Designing a minibinder for a Streptomycetaceae acyl carrier protein

The binder covers a mostly helical surface of this acyl carrier protein, where a hydrophobic patch is bordered by polar and charged side chains. All structures and effects on binding described here come from computer predictions, and none has been measured.

Target sequence: MTRSADPADPSDVADWLTRRLAALLEIPAEEIEPTVPLDALGVSSLEEVTITADLEARYGLALPITDLRRHPTILALSAHLAGLPTAHEPHS

Starting binder, 65 residues: PPIPKTAAARRERLRELAGDIIENTGMYIGIARNIRSEQDRRVLSVLARAIGANTEEFVAVAEAL

Co-folded model of the target and the binder:
């Protein structure tokens, strides 16, 4: 099972976000709707910062926390990351 | 980001930003007391940038009151 970190592939980002949110919120992954805002899912401020840091590490980005606010669903955030110009196979 | 168009919206935005600054700083201080991992350092970096951005916007909105 290869977990390629490809931010140009919105499905890869969305799948990772779904699993990460499920783990953080301690709910089944199938309960995570990709069109529901993160705050409506119960994501706390610390969890938002944690997700931002995790995305940066996974994809080699510098990502402002405001991106989660501006793109507040898994679907919107994954599409946003796919559009970033430097989002390719990073060093760790 | 665009400055809210009305005085009421600007005041509400300032309250939100002040709350964010307080919360982000509290999280920073809490983690910085006992950095235990590279993830902690990454979270601190995100928080520092967030606090900077919150403050920059706060000043801009406050000057537009």
């Amino acid at each position: 099972m290869t977990r390629s970190a490809d931010p140009a592939d919105p499905s890869d980002v969305a799948d990772w976000l779904t699993r990460r949110l499920a783990a953080l919120l301690e709910i089944p992954a199938e309960e995570i709707e990709p069109t529901v805002p993160l705050d409506a899912l119960g994501v706390s401020s610390l969890e938002e910062v944690t997700i931002t840091a995790d995305l940066e590490a996974r994809y080699g980005l510098a990502l402002p926390i405001t991106d989660l606010r501006r793109h507040p669903t898994i679907l919107a955030l994954s599409a946003h990351l796919a559009g970033l110009p430097t989002a390719h196979e990073p060093h760790s | 980001p665009p400055i809210p168009k009305t005085a009421a919206a600007r005041r509400e935005r300032l309250r939100e930003l002040a709350g964010d600054i307080i919360e982000n700083t509290g999280m920073y201080i809490g983690i910085a007391r006992n950095i235990r991992s590279e993830q902690d350092r990454r979270v601190l970096s995100v928080l520092a940038r967030a606090i900077g951005a919150n403050t920059e916007e706060f000043v801009a909105v406050a000057e537009a009151l």

The target's patch includes Leu46, Val49, Ala53 and Ile65, with Ser45, Asp54, Glu56 and Arg69 around it. The binder meets it with two helices. Each round makes swaps in the binder and compares the result with the baseline, the best design so far.

Round 1. Binder Glu23 hydrogen-bonds to target Ser45, and binder Met27 rests against target Ser45 and Leu46. With E23D+M27F, does the binder hold on any differently? Prediction: yes, it loses much of its hold. No reliable pose emerges, and either the shorter acid or the rigid ring could be responsible.

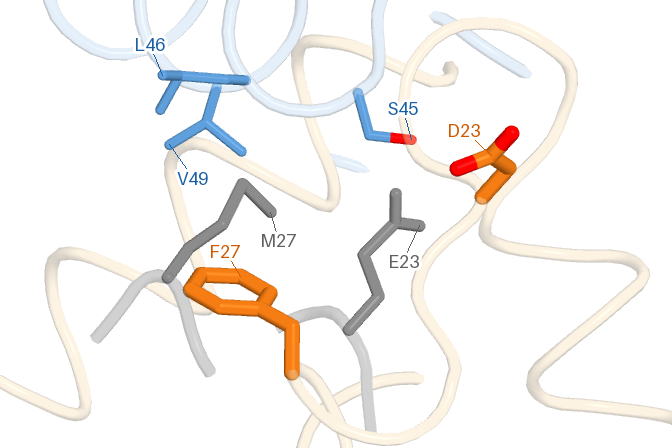
E23D+M27F overlaid on the baseline pose near target Ser45, Leu46 and Val49, with old side chains gray, new ones orange and target residues blue. In every panel, a dashed line is a polar contact in that particular model; the text goes by what most predictions agree on, which may be fewer bonds.

Round 2. Binder Leu47 sits against target Val49. What does L47M do to affinity? Prediction: it reduces it sharply. The model cannot place the binder with confidence. Methionine is also hydrophobic, so leucine's compact, branched shape probably matters here.

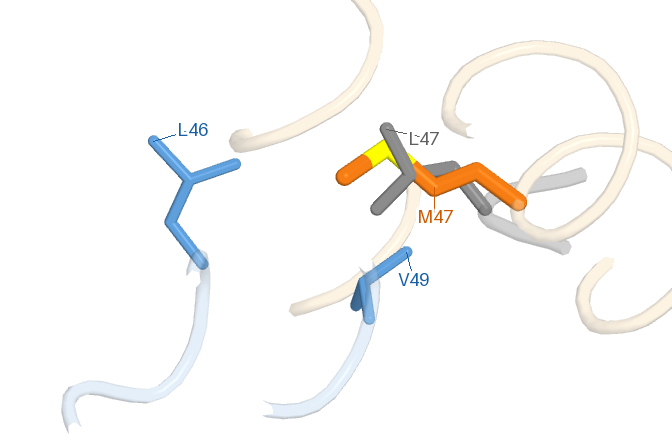
L47M beside target Leu46 and Val49.

Round 3. Binder Ala50 touches target Ile65. Does the A50N variant lose affinity? Prediction: no, it gains a great deal, and becomes the baseline. Asn50 touches the same residue, so the contacts alone do not explain the gain. Its amide may suit a spot beside a target loop, where backbone groups can be exposed.

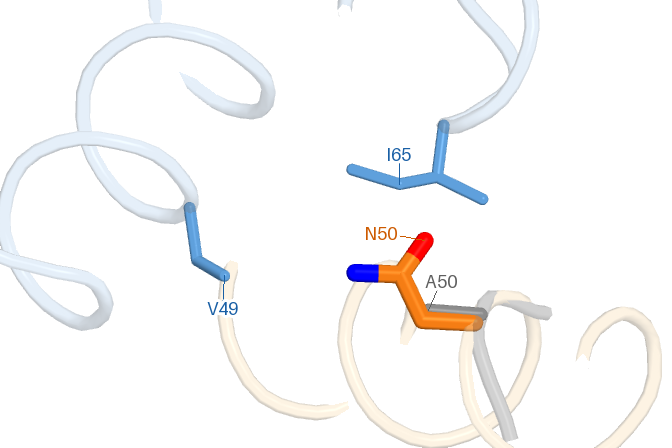
A50N beside target Val49 and Ile65.

Round 4. Binder Asn24 only grazes target Val49, while binder Met27 lies on target Ser45 and Leu46. Does N24W+M27F change the binder's hold? Prediction: yes, it holds far less well. There is no dependable pose to inspect. This is the second large drop involving Phe27, though again it has a partner.

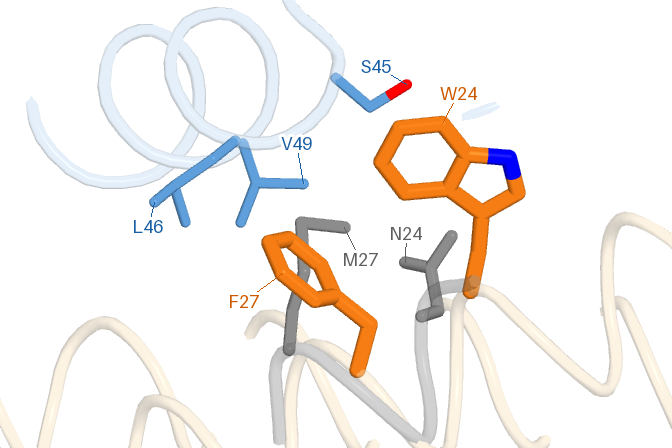
N24W+M27F overlaid on the baseline pose near target Ser45, Leu46 and Val49.

Round 5. Binder Asn24 skims target Val49, and binder Glu56, on the second helix, has no lasting target contact. What does N24W+E56R do to affinity? Prediction: it raises it, and both swaps join the baseline. Trp24 lies against target Ile65 and Thr66, while Arg56 stays out of contact. Binder Asn50 gains a hydrogen bond to the backbone of target Ile65, and binder Val46 trades target Val49 for Ile65. The broad indole ring plausibly helps, but the charge reversal may contribute too.

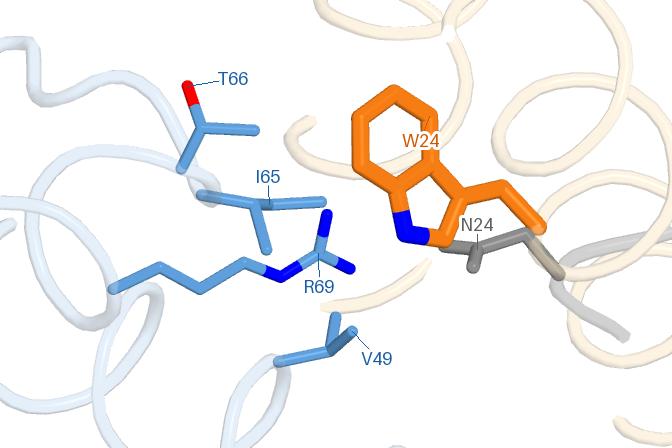
N24W with target Val49, Ile65, Thr66 and Arg69.

Round 6. Binder Met27 now touches target Ser45, Leu46 and Val49, while binder Ile35 sits in a loop without steady target contact. Does M27F+I35F lose affinity? Prediction: no, affinity is about preserved, and the baseline stays. Phe27 keeps methionine's partners and Phe35 finds none, so the ring can fit in this combination.

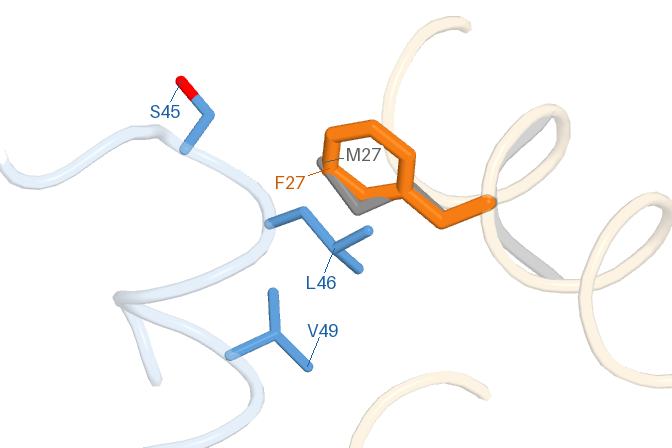
M27F against target Ser45, Leu46 and Val49.

Round 7. Binder Asp20 forms a salt bridge with target Arg69, and binder Asn50 touches target Ile65 and bonds to its backbone. Does D20Q+N50V hold on any differently? Prediction: yes, its hold is much weaker. The pose becomes uncertain. Glutamine has no charge and valine's side chain cannot hydrogen-bond, so either loss could matter.

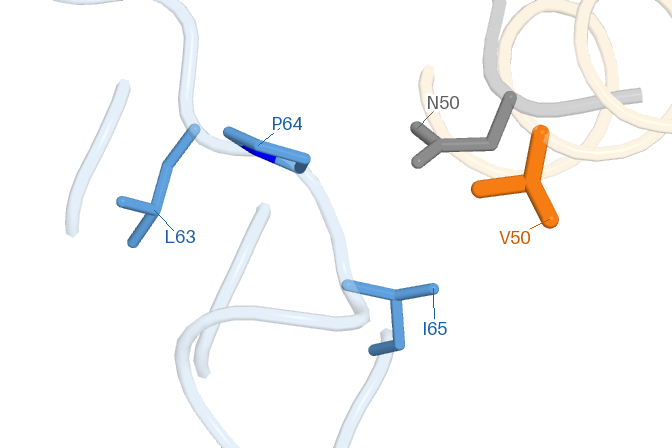
N50V near target Leu63, Pro64 and Ile65.

Round 8. Binder Met27 covers target Ser45, Leu46 and Val49, and binder Asn50 bonds to the backbone of target Ile65. What does M27I+N50I do to affinity? Prediction: it reduces it greatly. Ile27 hardly reaches target Leu46, and Ile50 touches Ile65 without the bond. Binder Asp20 loses its salt bridge, binder Trp24 moves from target Ile65 and Thr66 to Ser45 and Val49, and binder Val46 regains Val49. The two branched side chains seem to unsettle the wider interface.

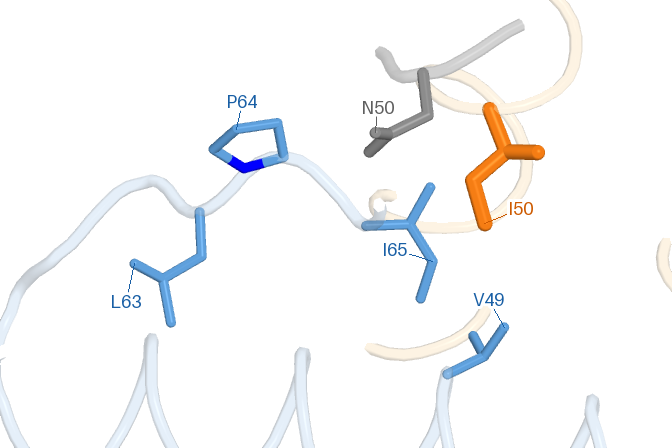
N50I with target Val49, Leu63, Pro64 and Ile65.

Round 9. Binder Glu23 bonds to target Ser45, and binder Asn50 to the backbone of target Ile65. Does E23D+N50S lose affinity? Prediction: yes, a great deal is lost. Asp23 has no stable contact, but Ser50 keeps both the bond and the packing. Binder Val43 and Val46 settle on target Val49, and binder Arg49 on target Ala62. Keeping the backbone bond is apparently not enough.

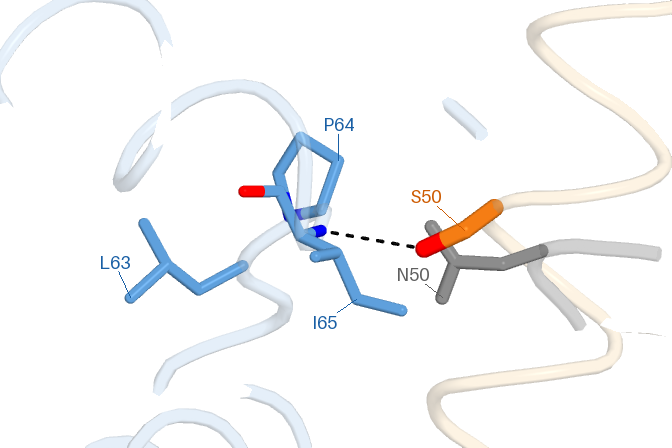
N50S near target Leu63, Pro64 and Ile65.

Round 10. Binder Ala32, on the first helix, makes no regular contact with the target. Does A32S change the hold? Prediction: not really, and the baseline stays. Ser32 also makes no contact, so its hydroxyl probably has little to offer the interface.

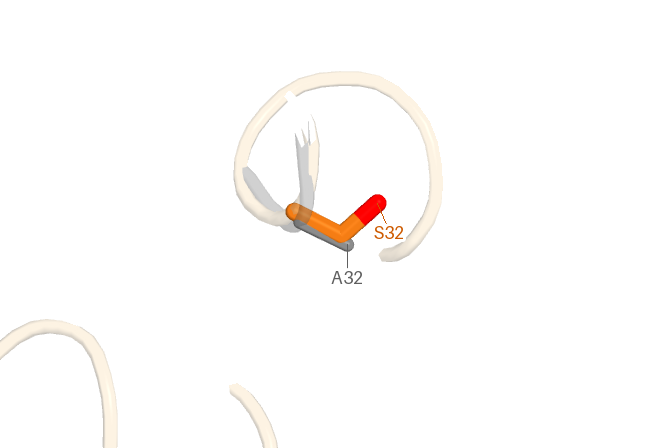
A32S, with no target residue near enough to draw.

Round 11. Binder Met27 nestles against target Ser45, Leu46 and Val49. What does M27F alone do to affinity? Prediction: it reduces it steeply. No trustworthy pose is found. Flexible methionine may fit this spot more readily than a ring does, although the contacts do not explain why Phe27 is tolerated alongside I35F.

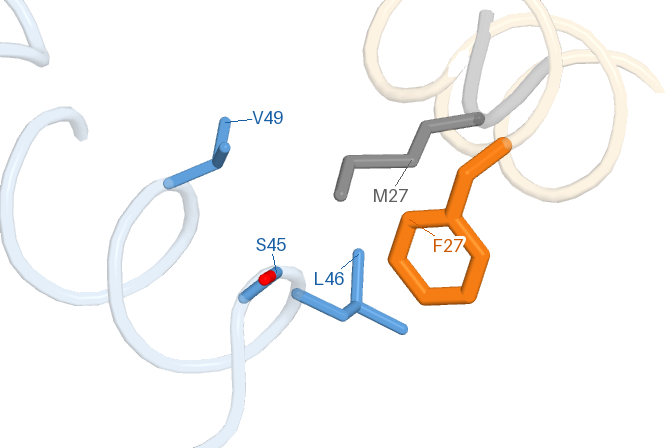
M27F overlaid on the baseline pose near target Ser45, Leu46 and Val49.

Round 12. Binder Trp24 lies on target Ile65 and Thr66, and binder Met27 on target Ser45, Leu46 and Val49. Does W24F+M27L lose affinity? Prediction: yes, affinity is lost. Phe24 no longer reaches Thr66, nor Leu27 Val49. Binder Ile31 gains target Leu46, and binder Val43 and Val46 gain target Val49, but this seems not to make up for the reduced reach of the new side chains.

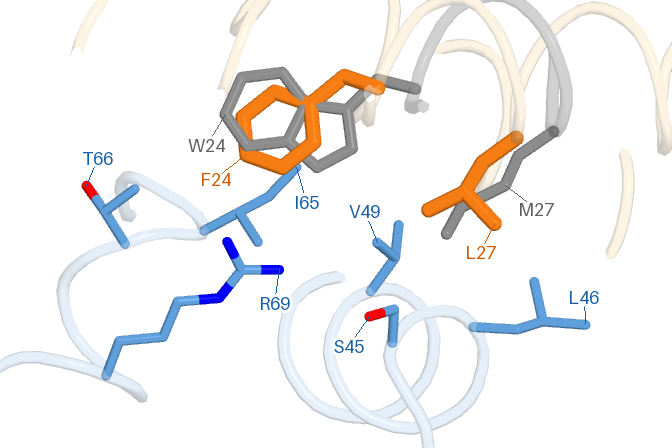
W24F+M27L with target Ser45, Leu46, Val49, Ile65, Thr66 and Arg69.

Round 13. Binder Arg42 leans on target Ala57. Binder Arg49 forms a salt bridge with target Glu56 and a hydrogen bond to the backbone of target Leu63. Does R42I+R49F hold on any differently? Prediction: yes, it holds far more weakly. Ile42 touches target Ala53 instead, and Phe49 finds no steady partner. Losing the polar links of Arg49 is a likely cause, though both swaps remove positive charge facing an acidic helix.

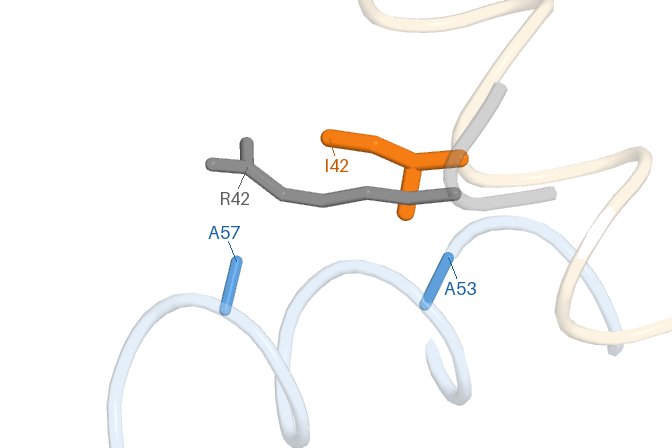
R42I near target Ala53 and Ala57.

Round 14. Binder Ile31 brushes target Leu46, and binder Gln39 hydrogen-bonds to target Asp54. What does I31L+Q39E do to affinity? Prediction: it reduces it. Leu31 drops out of contact. Glu39 gains a salt bridge with target Arg20 but sits close to the negative Asp54, and that repulsion may outweigh the new pairing.

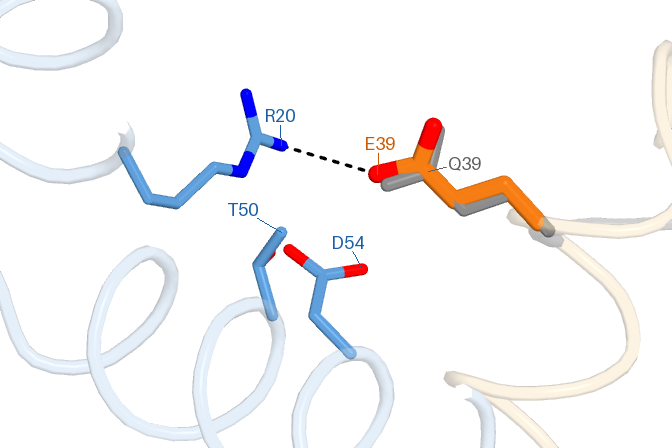
Q39E among target Arg20, Thr50 and Asp54.

Round 15. Binder Val43 lightly touches target Val49, Thr50 and Ala53, and binder Asn50 packs and bonds at target Ile65. Does V43I+N50G lose affinity? Prediction: yes, the loss is large. Ile43 rests on target Thr50, but Gly50 scarcely meets Ile65, and binder Arg49 loses its bond to the backbone of target Leu63. Glycine has no side chain and tends to loosen helices, making it the likelier cause.

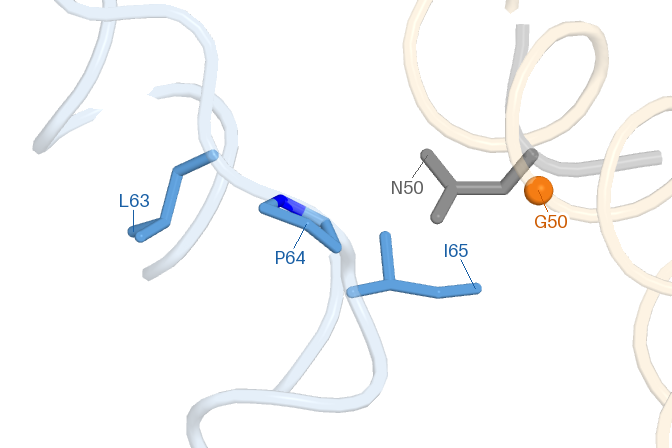
N50G near target Leu63, Pro64 and Ile65.

Round 16. Binder Glu23 hydrogen-bonds to target Ser45. With E23D alone, is the hold any different? Prediction: not really, and the baseline stays. The shorter Asp23 loses the bond, which therefore seems dispensable. This points to N50S as the main cost in round 9, unless the two swaps interact.

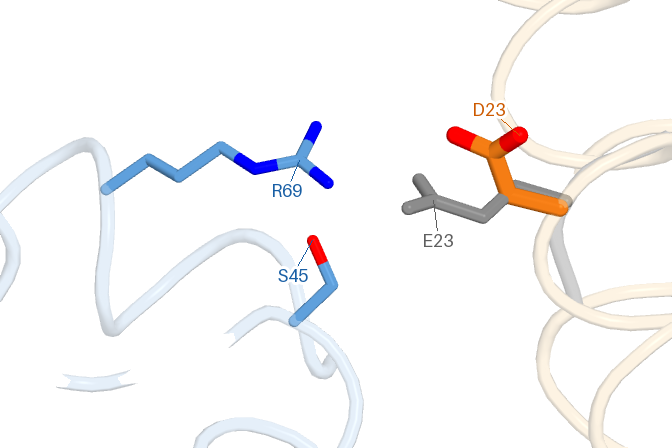
E23D with target Ser45 and Arg69.

Round 17. Binder Leu47 contacts target Val49, and binder Arg49 links to target Glu56 and the backbone of Leu63. What does L47F+R49A do to affinity? Prediction: it reduces it heavily. The model settles on no clear pose. A ring may crowd the leucine's site, and alanine cannot make arginine's links, but the two effects cannot be separated.

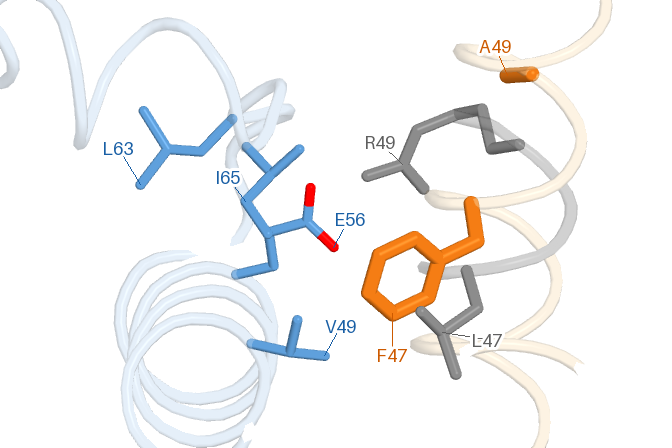
L47F+R49A with target Val49, Glu56, Leu63 and Ile65.

Round 18. Binder Ile31 just reaches target Leu46, and binder Phe58 has no consistent target contact. Does I31V+F58Y lose affinity? Prediction: no, it gains affinity, and both swaps are kept. Val31 still only brushes Leu46 and Tyr58 remains out of contact, yet binder Gln39 and Val43 now pack against target Thr50. A small shift in how the helices sit could explain this, though neither swap can be credited alone.

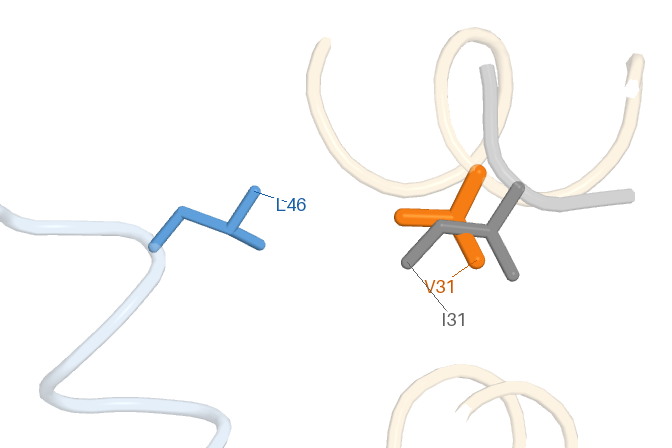
I31V beside target Leu46.

The best design overall carries N24W+I31V+A50N+E56R+F58Y. It has a confidently modelled interface and is predicted to bind far better than the starting binder.

Final binder: PPIPKTAAARRERLRELAGDIIEWTGMYIGVARNIRSEQDRRVLSVLARNIGANTREYVAVAEAL

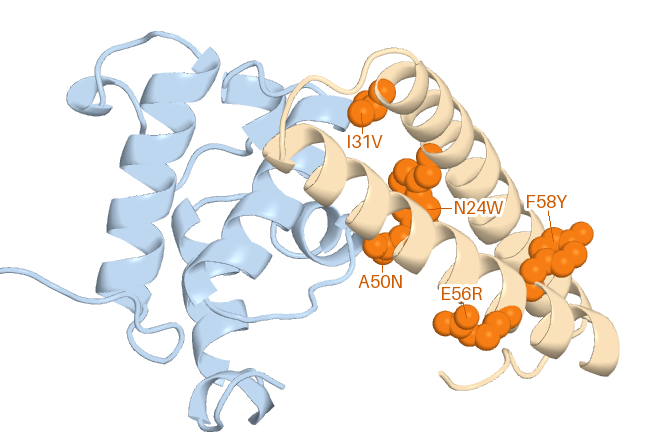
The final complex, with the target pale blue, the binder pale orange and the side chains that differ from the start shown as orange spheres.

What does this target want from a binder? The predictions favor close-fitting nonpolar side chains over its hydrophobic patch: binder Met27 on target Ser45, Leu46 and Val49, binder Leu47 on target Val49, and binder Val46 on target Thr52, Ala53 and Ile65. Binder Trp24 extends the cover to target Ile65 and Thr66, although it was never tested alone.

Around the patch, they favor matched polar groups. Asparagine at binder position 50, beside the backbone of target Ile65, gives the clearest predicted gain from one swap. The best design also keeps binder Arg49 with target Glu56 and the Leu63 backbone, binder Asp20 with target Arg69, and neutral binder Gln39 with target Asp54. Evidence for these three comes only from paired swaps. Binder positions 23 and 32 each tolerate a conservative change.

The predictions argue against methionine at binder position 47 and, in most combinations tried, phenylalanine at 27. They also caution against replacing binder Asn50, removing the charge of binder Arg49, or placing an acid next to target Asp54.